# Mutating a minibinder against a prohead serine protease domain

The target was a prohead serine protease domain-containing protein from Moraxellaceae, and the binder was a helical miniprotein of 65 residues.

Target sequence: MPMTDSNIRFATGKNPRAAYQFTGYAVKWDSVNTYGEQFARGAFAELISQVNSRAKSVYMYYNHGWRDFMDTPIRRRIGKWVRLEEDDVGLKVTGELTANLSIAEDVKAMMTHGTIDGLSICFYPVAPMDYEELSDRIIIKRADLYEISIVDEPSDRAARIESDHSIDAIESEADATRMLGTLGMSESQARSFLGKLDDILHPKPSEETLSLSRALAHLEL

Starting binder: MSNLSEDDEELKELIKKAKRLIYRFASNGGKMSEEDFDEMAEIRKKVFEEFDVDPEEFIIFLFSV

Folding the sequences together gives this model.
């Protein structure tokens, strides 16, 4: 069962870890990658259970750096995955880059600038392999992951870091309006929503309530 | 995925074929038929001879997407 739908939290704190955290989709169910592979929802359920129980770790690299045969900084793990979960869209991931690690700072700079935003998985077929072969693609129903990389050119064009989906990045009504816009609201709908939310959170006494309160104060029994 | 050429497209198709053989191997409890073994050997040979990719490094590439 995925996490309970969270209440939206508007955070403006300067938590150092939040500045290094990001979300994205490592896999989207509706996407077929360049090798004709598609992942069914549920394909990562066993993996997620193993990660949650700490029976397994999924590593974070840049451009699958573990495959580089030279002993260079690109081979280093650049962060960690703090949450993996499946939703209606795909395998949603929350990552945290390692602050003050030179290559992780470079990657953060590129992500912040928007010059890279791709994610790519390195998965194992799990024996017994659960898949369905169709004429034009293969649907993978059970997979294991060694790592998820941040990459320059992902093989699944839909696997992307979500551009600024951190609630902590919302610092103004304009930021909130912009985020609501990415969820499909028009600018006017978003402003109306935020105004109604403010009324709910900061209710004002009605004229009727004020009149009754004054009347009761005079009775003093 | 960018920088594709005719050679890149041929290599991509070889990767697709090899991935399918690995999936069948995994679904068969870690057994590979003689036909699939021969096909994988042909692919690894072709990858080495035509694309100068080390056959063992080729196997490693098969796990990335």
């Amino acid at each position: 069962m995925p996490m309970t739908d969270s209440n939206i939290r508007f955070a403006t704190g300067k938590n150092p870890r939040a500045a290094y955290q990001f979300t994205g989709y490592a896999v989207k169910w509706d996407s077929v990658n360049t090798y004709g592979e598609q992942f069914a929802r549920g394909a990562f359920a066993e993996l997620i259970s193993q990660v949650n129980s700490r029976a397994k770790s999924v590593y974070m690299y840049y451009n699958h750096g573990w495959r580089d045969f030279m002993d260079t900084p690109i081979r280093r793990r650049i962060g960690k995955w703090v949450r993996l979960e499946e939703d209606d869209v795909g395998l949603k991931v929350t990552g945290e880059l390692t602050a003050n690690l030179s290559i992780a700072e470079d990657v953060k700079a590129m992500m912040t600038h928007g010059t890279i935003d791709g994610l790519s998985i390195c998965f194992y077929p799990v024996a017994p392999m659960d898949y369905e072969e169709l004429s034009d693609r293969i649907i993978i129903k059970r997979a294991d992951l060694y790592e998820i990389s941040i990459v320059d050119e992902p093989s699944d064009r839909a696997a992307r870091i979500e551009s600024d989906h951190s609630i902590d990045a919302i610092e103004s009504e304009a930021d909130a309006t912009r985020m609501l816009g990415t969820l499909g609201m028009s600018e006017s709908q978003a402003r109306s929503f935020l105004g109604k939310l403010d009324d709910i959170l900061h209710p004002k006494p009605s004229e009727e309530t004020l009149s009754l309160s004054r009347a009761l104060a005079h009775l003093e029994l | 995925m960018s920088n594709l050429s005719e050679d890149d497209e041929e290599l991509k198709e070889l990767i697709k074929k090899a991935k399918r053989l690995i999936y069948r191997f995994a679904s068969n409890g870690g057994k590979m038929s003689e036909e699939d073994f021969d096909e994988m050997a042909e692919i690894r040979k072709k990858v080495f001879e035509e694309f100068d990719v080390d056959p063992e490094e080729f196997i490693i590439f098969l796990f990335s997407v």

The site had two main patches. The binder's first helix lay along the target's Tyr35, Glu37, Met129 and Tyr131, while its third helix and tail met the target's Trp66, Arg67 and the strand from Ser120 to Phe123.

All structures and binding changes here were computed, with nothing measured in the lab. Each mutant was built on, and compared with, the best binder so far, called the working design.

## 1. Serine 64 to phenylalanine, valine 65 to tyrosine

Both residues sat in the binder's tail, where Ser64 hydrogen-bonded to the target's Arg67 and the Val65 backbone to its Ser120 and Ser155. The pair was predicted to weaken binding and was dropped. The mutant could not be placed reliably, perhaps because two aromatic rings crowded the tail.

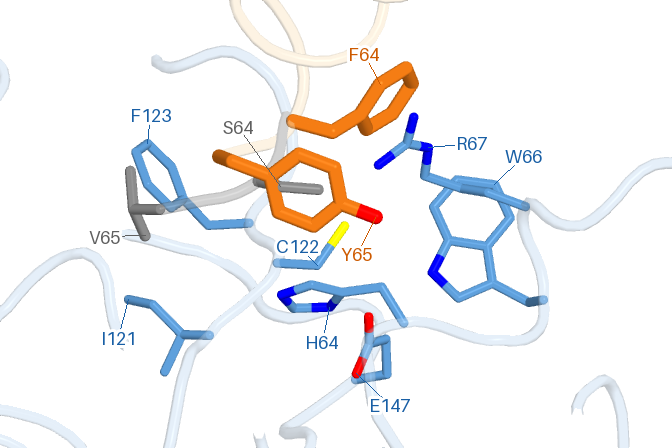
Binder mutations Ser64Phe and Val65Tyr near the target's His64, Arg67 and Ile121, with old side chains gray, new ones orange and target residues blue. Here and below, any dashes link polar atoms that lie close in one sampled model; the text counts only contacts that most of the models share.

## 2. Methionine 1 to leucine, lysine 16 to arginine

Met1 had no lasting contact, while Lys16, in the first helix, rested against the target's Tyr35. The mutations were predicted to be harmless, but brought no gain and were not kept. Arginine preserves lysine's charge and long chain, which may explain the tolerance, though the mutant's placement was uncertain.

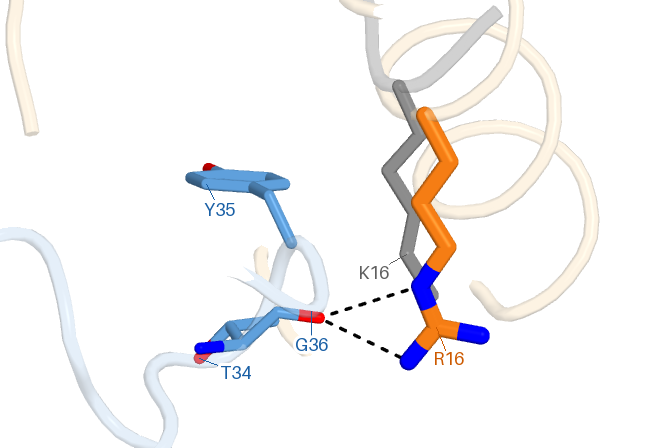
Binder mutation Lys16Arg beside the target's Thr34, Tyr35 and Gly36.

## 3. Serine 27 to phenylalanine

Ser27, late in the first helix, only grazed the target's Met129 and Tyr131. The calculation was essentially indifferent to the mutation, so serine stayed. The new ring did settle against the target's Tyr131, but an added contact need not improve a design.

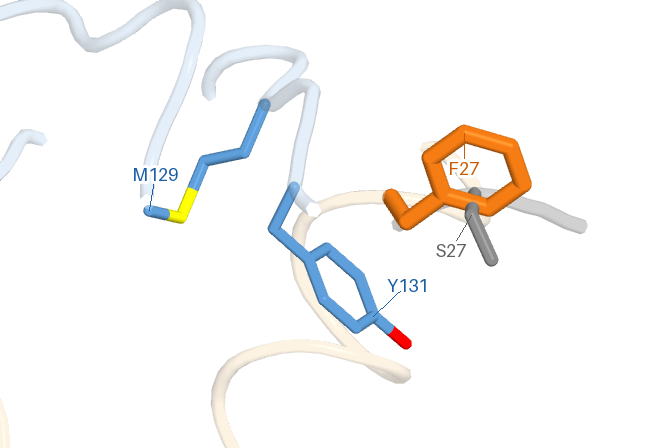
Binder mutation Ser27Phe with the target's Met129 and Tyr131.

## 4. Leucine 4 to glutamine, isoleucine 60 to histidine

Leu4, in the opening loop, made no consistent contact, and Ile60, in the third helix, leaned on the target's Trp66 and Arg67. This mutant was predicted to strengthen binding and became the working design.

His60 kept both contacts, reached the target's His64 and hydrogen-bonded to its Arg67, while the binder's Lys12 lost the target's Thr34. A polar ring plausibly suited this partly aromatic, partly charged patch. Gln4 remained unengaged, but its contribution could not be separated.

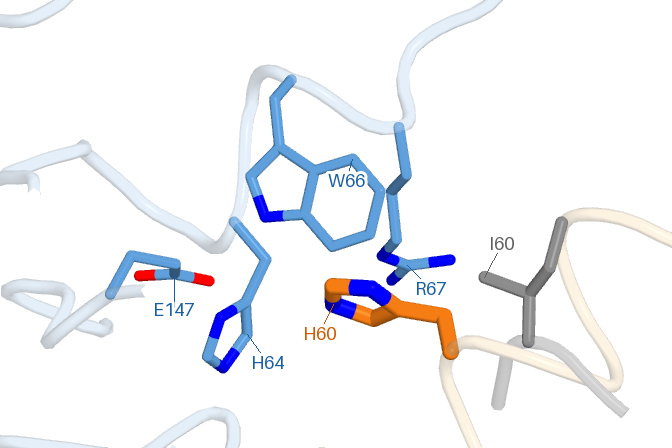
Binder mutation Ile60His among the target's His64, Trp66 and Arg67.

## 5. Tyrosine 23 to methionine, serine 27 to threonine

Tyr23, in the first helix, hydrogen-bonded to the target's Glu37 and nestled against its Pro125, Met129, Tyr131 and Ile138. Ser27 brushed the edge of that patch. The mutant was far inferior by the score and was discarded.

No dependable pose emerged. Methionine lacks both the ring and the hydroxyl, and position 27 had tolerated phenylalanine, so losing the tyrosine was the likelier cause.

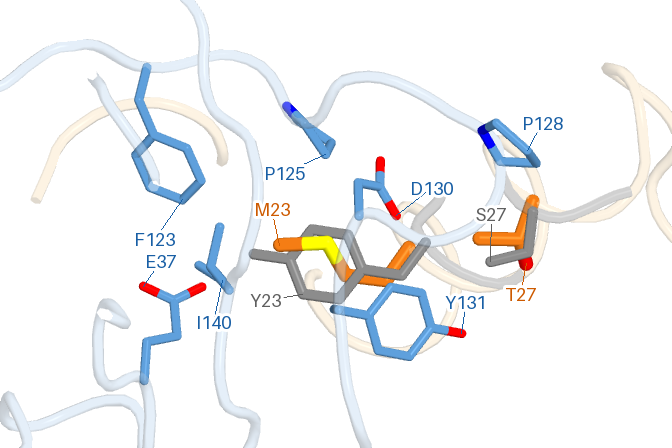
Binder mutations Tyr23Met and Ser27Thr near the target's Glu37, Pro125 and Tyr131.

## 6. Lysine 16 to glutamate

This mutation reversed the charge of a residue lying against the target's Tyr35. It was predicted to diminish binding sharply, and lysine stayed. With no trustworthy pose, the reason was a guess: a carboxylate may have been repelled by the target's nearby Glu37, a problem neither lysine nor arginine would have.

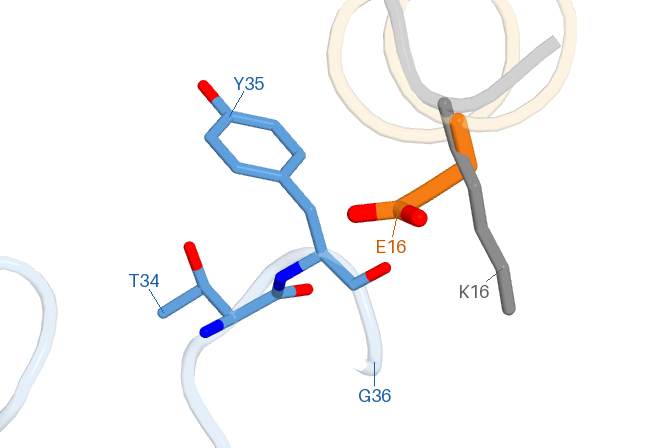
Binder mutation Lys16Glu, overlaid on the earlier design's pose, with the target's Thr34, Tyr35 and Gly36.

## 7. Lysine 16 to glutamate, phenylalanine 61 to leucine

The same charge reversal came with a mutation at Phe61, a third-helix residue that only skimmed the target's Tyr35. The calculation strongly disfavored the pair, and neither was kept. The pose was again unresolved. Glu16 alone had been enough for such a drop, so little could be learned about Leu61.

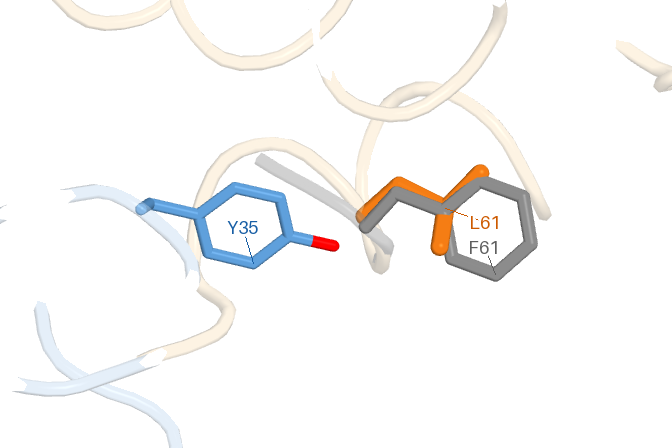
Binder mutation Phe61Leu, overlaid on the earlier design's pose, beside the target's Tyr35.

## 8. Alanine 26 to isoleucine, serine 64 to threonine

Ala26, in the first helix, scarcely reached the target's Pro128 and Met129, while Ser64 now lay against the target's His64. Together the mutations were predicted to boost binding, and both entered the working design.

Ile26 spread over the target's Pro125, Ala127 and Met129, and Thr64 touched its Cys122 as well as His64. The binder's Lys12 also regained the target's Thr34. Modest additions of nonpolar bulk probably filled spare room, though either mutation could have driven the gain.

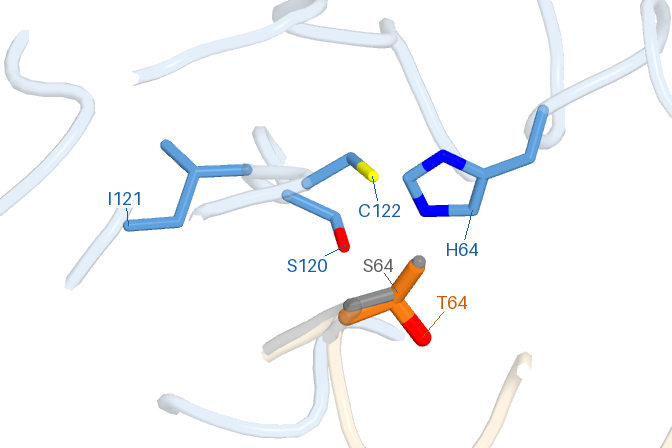
Binder mutation Ser64Thr with the target's His64, Ile121 and Cys122.

## 9. Phenylalanine 61 to tyrosine, valine 65 to proline

Phe61 was at the interface's fringe. Val65 touched the target's Asn33, Tyr35, Ile121 and Phe123, and its backbone hydrogen-bonded to Ser120 and to the Ile121 backbone. The pair was predicted to be very harmful and was dropped.

Tyr61 stayed peripheral. Pro65 lost the target's Tyr35 and both hydrogen bonds, forming one to its Ser155 instead. Proline has no backbone NH, so it likely disrupted the tail's pairing with the target strand.

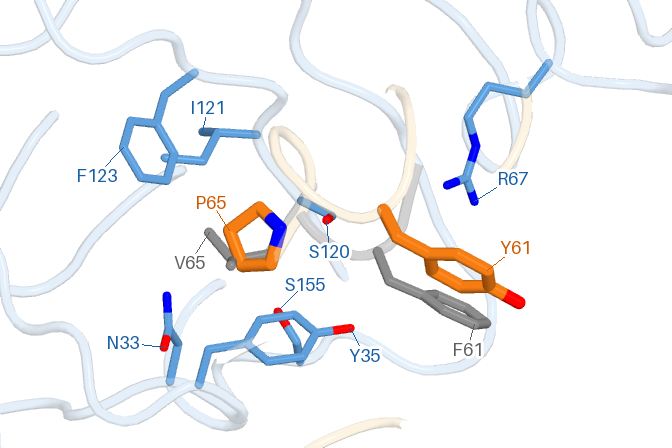
Binder mutations Val65Pro and Phe61Tyr near the target's Tyr35, Ser120 and Ile121.

## 10. Lysine 12 to glutamate, arginine 24 to alanine

In the first helix, Lys12 lay against the target's Thr34 and Tyr35, and Arg24 just reached its Tyr131. The calculation disfavored this mutant, leaving the working design unchanged. The binder shifted, yet both positions kept their partners, so the contacts offered no explanation. Losing two positive charges may have mattered.

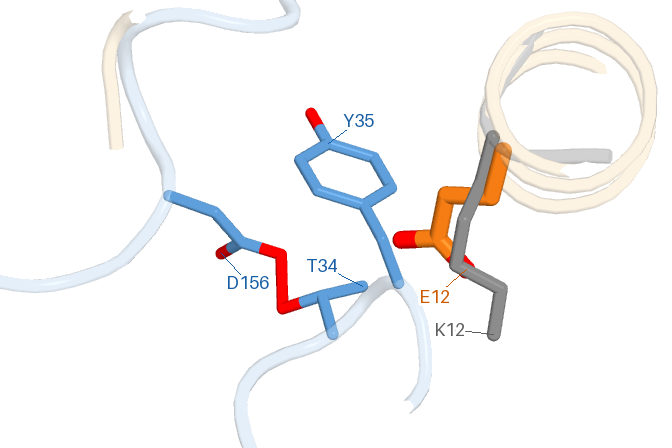
Binder mutation Lys12Glu near the target's Thr34, Tyr35 and Asp156, with the old binder overlaid on the new pose.

## 11. Lysine 19 to leucine, phenylalanine 61 to leucine

Lys19, in the first helix, lay along the target's Tyr35 and formed a salt bridge with its Glu37, while Phe61 hardly touched the target. Predicted binding weakened greatly, and the mutant was set aside.

It had no reliable pose. Leucine cannot form a salt bridge, which made position 19 the natural suspect, although Leu61 might also have disturbed the binder's own packing.

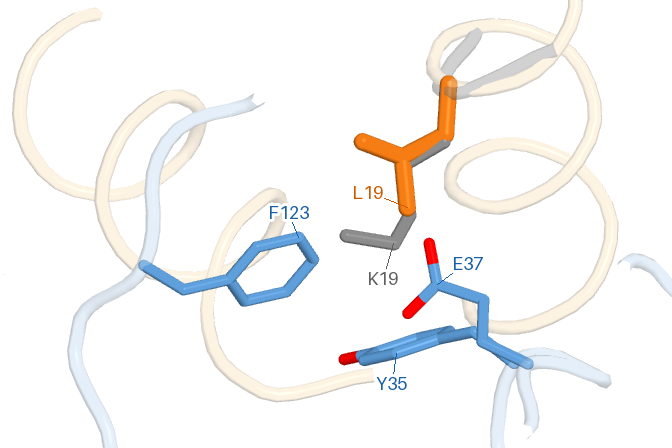
Binder mutation Lys19Leu, overlaid on the earlier design's pose, with the target's Tyr35, Glu37 and Phe123.

## 12. Glutamate 6 to proline, lysine 19 to arginine

Glu6, in the opening loop, had no regular partner, and Lys19 bridged to the target's Glu37. This mutant was superior by the score and became the working design.

Pro6 met the target's Tyr35. Arg19 kept both its Tyr35 contact and the salt bridge, and the binder's Arg20 gained a second bridge to the target's Glu37. Better charge pairing, a stiffer loop or both could have been responsible.

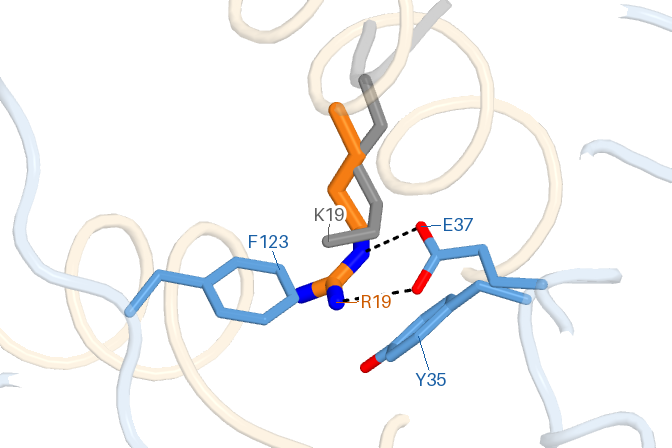
Binder mutation Lys19Arg beside the target's Tyr35, Glu37 and Phe123.

## 13. Phenylalanine 61 to isoleucine, valine 65 to serine

Phe61 still grazed the target's Tyr35, while the Val65 side chain sat among its Asn33, Tyr35 and Ile121. The pair was predicted to diminish binding severely and was not kept.

Ser65 retained the backbone hydrogen bonds and added a bond to the target's Asn33. However, the binder shifted, and positions 6 and 65 both lost the target's Tyr35. Valine's nonpolar bulk may therefore have mattered too, though Ile61, still peripheral, could have shared the blame.

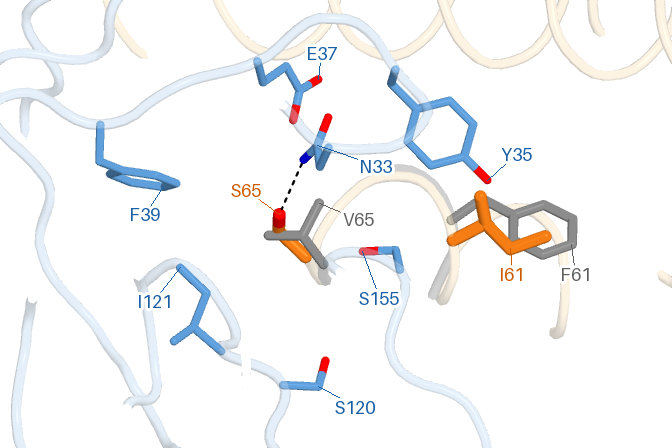
Binder mutations Val65Ser and Phe61Ile near the target's Asn33, Tyr35 and Ile121.

## 14. Serine 5 to histidine

Ser5, in the opening loop, made only glancing contact with the target's Ser155. The mutation was predicted to be helpful and joined the working design.

His5 lay against the target's Tyr35 and hydrogen-bonded to it, while the binder's Pro6 and Val65 let go of that ring. The binder's Met1 also reached the target's Arg67. Histidine, both aromatic and polar, probably helped anchor the loop.

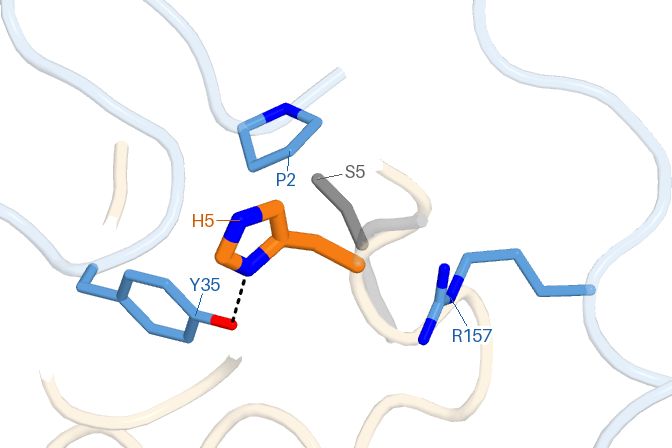
Binder mutation Ser5His near the target's Tyr35 and Arg157, with the old binder overlaid on the new pose.

## 15. Arginine 24 to leucine, phenylalanine 25 to tyrosine

Arg24 lightly touched the target's Tyr131, and its neighbor Phe25 had no stable contact. The result was inferior by the score and was dropped.

Neither new residue gained a partner, but the binder moved. Its Ile26 lost the target's Ala127 and Met129, Phe63 traded side-chain contact with the target's Phe123 for Pro125, and Val65 regained the target's Tyr35. The harm seemed indirect.

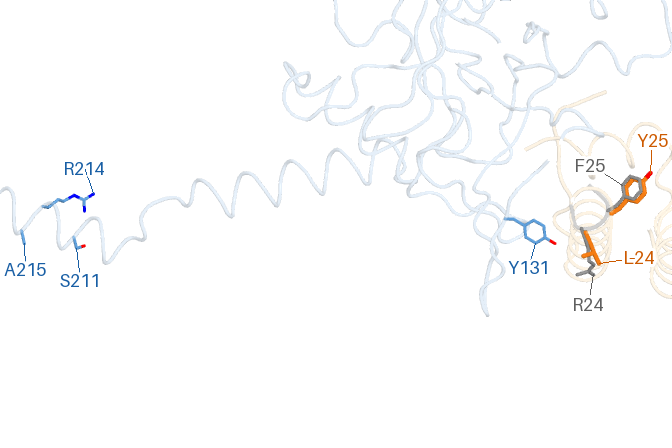
Binder mutations Phe25Tyr and Arg24Leu with the target's Tyr131, Ser211 and Arg214.

## The final design

Mutant 14 was the best overall, carrying Gln4, His5, Pro6, Arg19, Ile26, His60 and Thr64. It had a confidently modelled interface and was predicted to bind far better than the starting binder.

Final binder: MSNQHPDDEELKELIKKARRLIYRFISNGGKMSEEDFDEMAEIRKKVFEEFDVDPEEFIHFLFTV

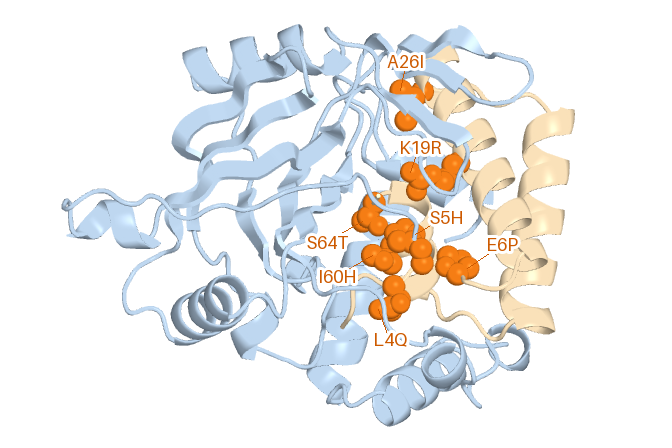
The final complex, with the target pale blue, the binder pale orange and side chains that differ from the start as orange spheres.

## What this target wants

The predictions favored surrounding the target's Tyr35 and Glu37 with histidine at binder position 5, long positive side chains at 16, 19 and 20, and tyrosine at 23. They also favored isoleucine at 26 against the target's Met129, and histidine at 60 against its Arg67. In the tail, the preferred arrangement was a compact threonine at 64 and valine at 65, with the backbones of 63 and 65 paired to the target's strand.

The calculation disfavored glutamate at binder position 16, and mutants that removed the charge at 19 or 24, replaced Tyr23 or Phe61, or put two aromatic rings, proline or serine in place of the tail's final residues. Apart from Glu16, these warnings came from paired mutations, so the blame on any one position remained tentative.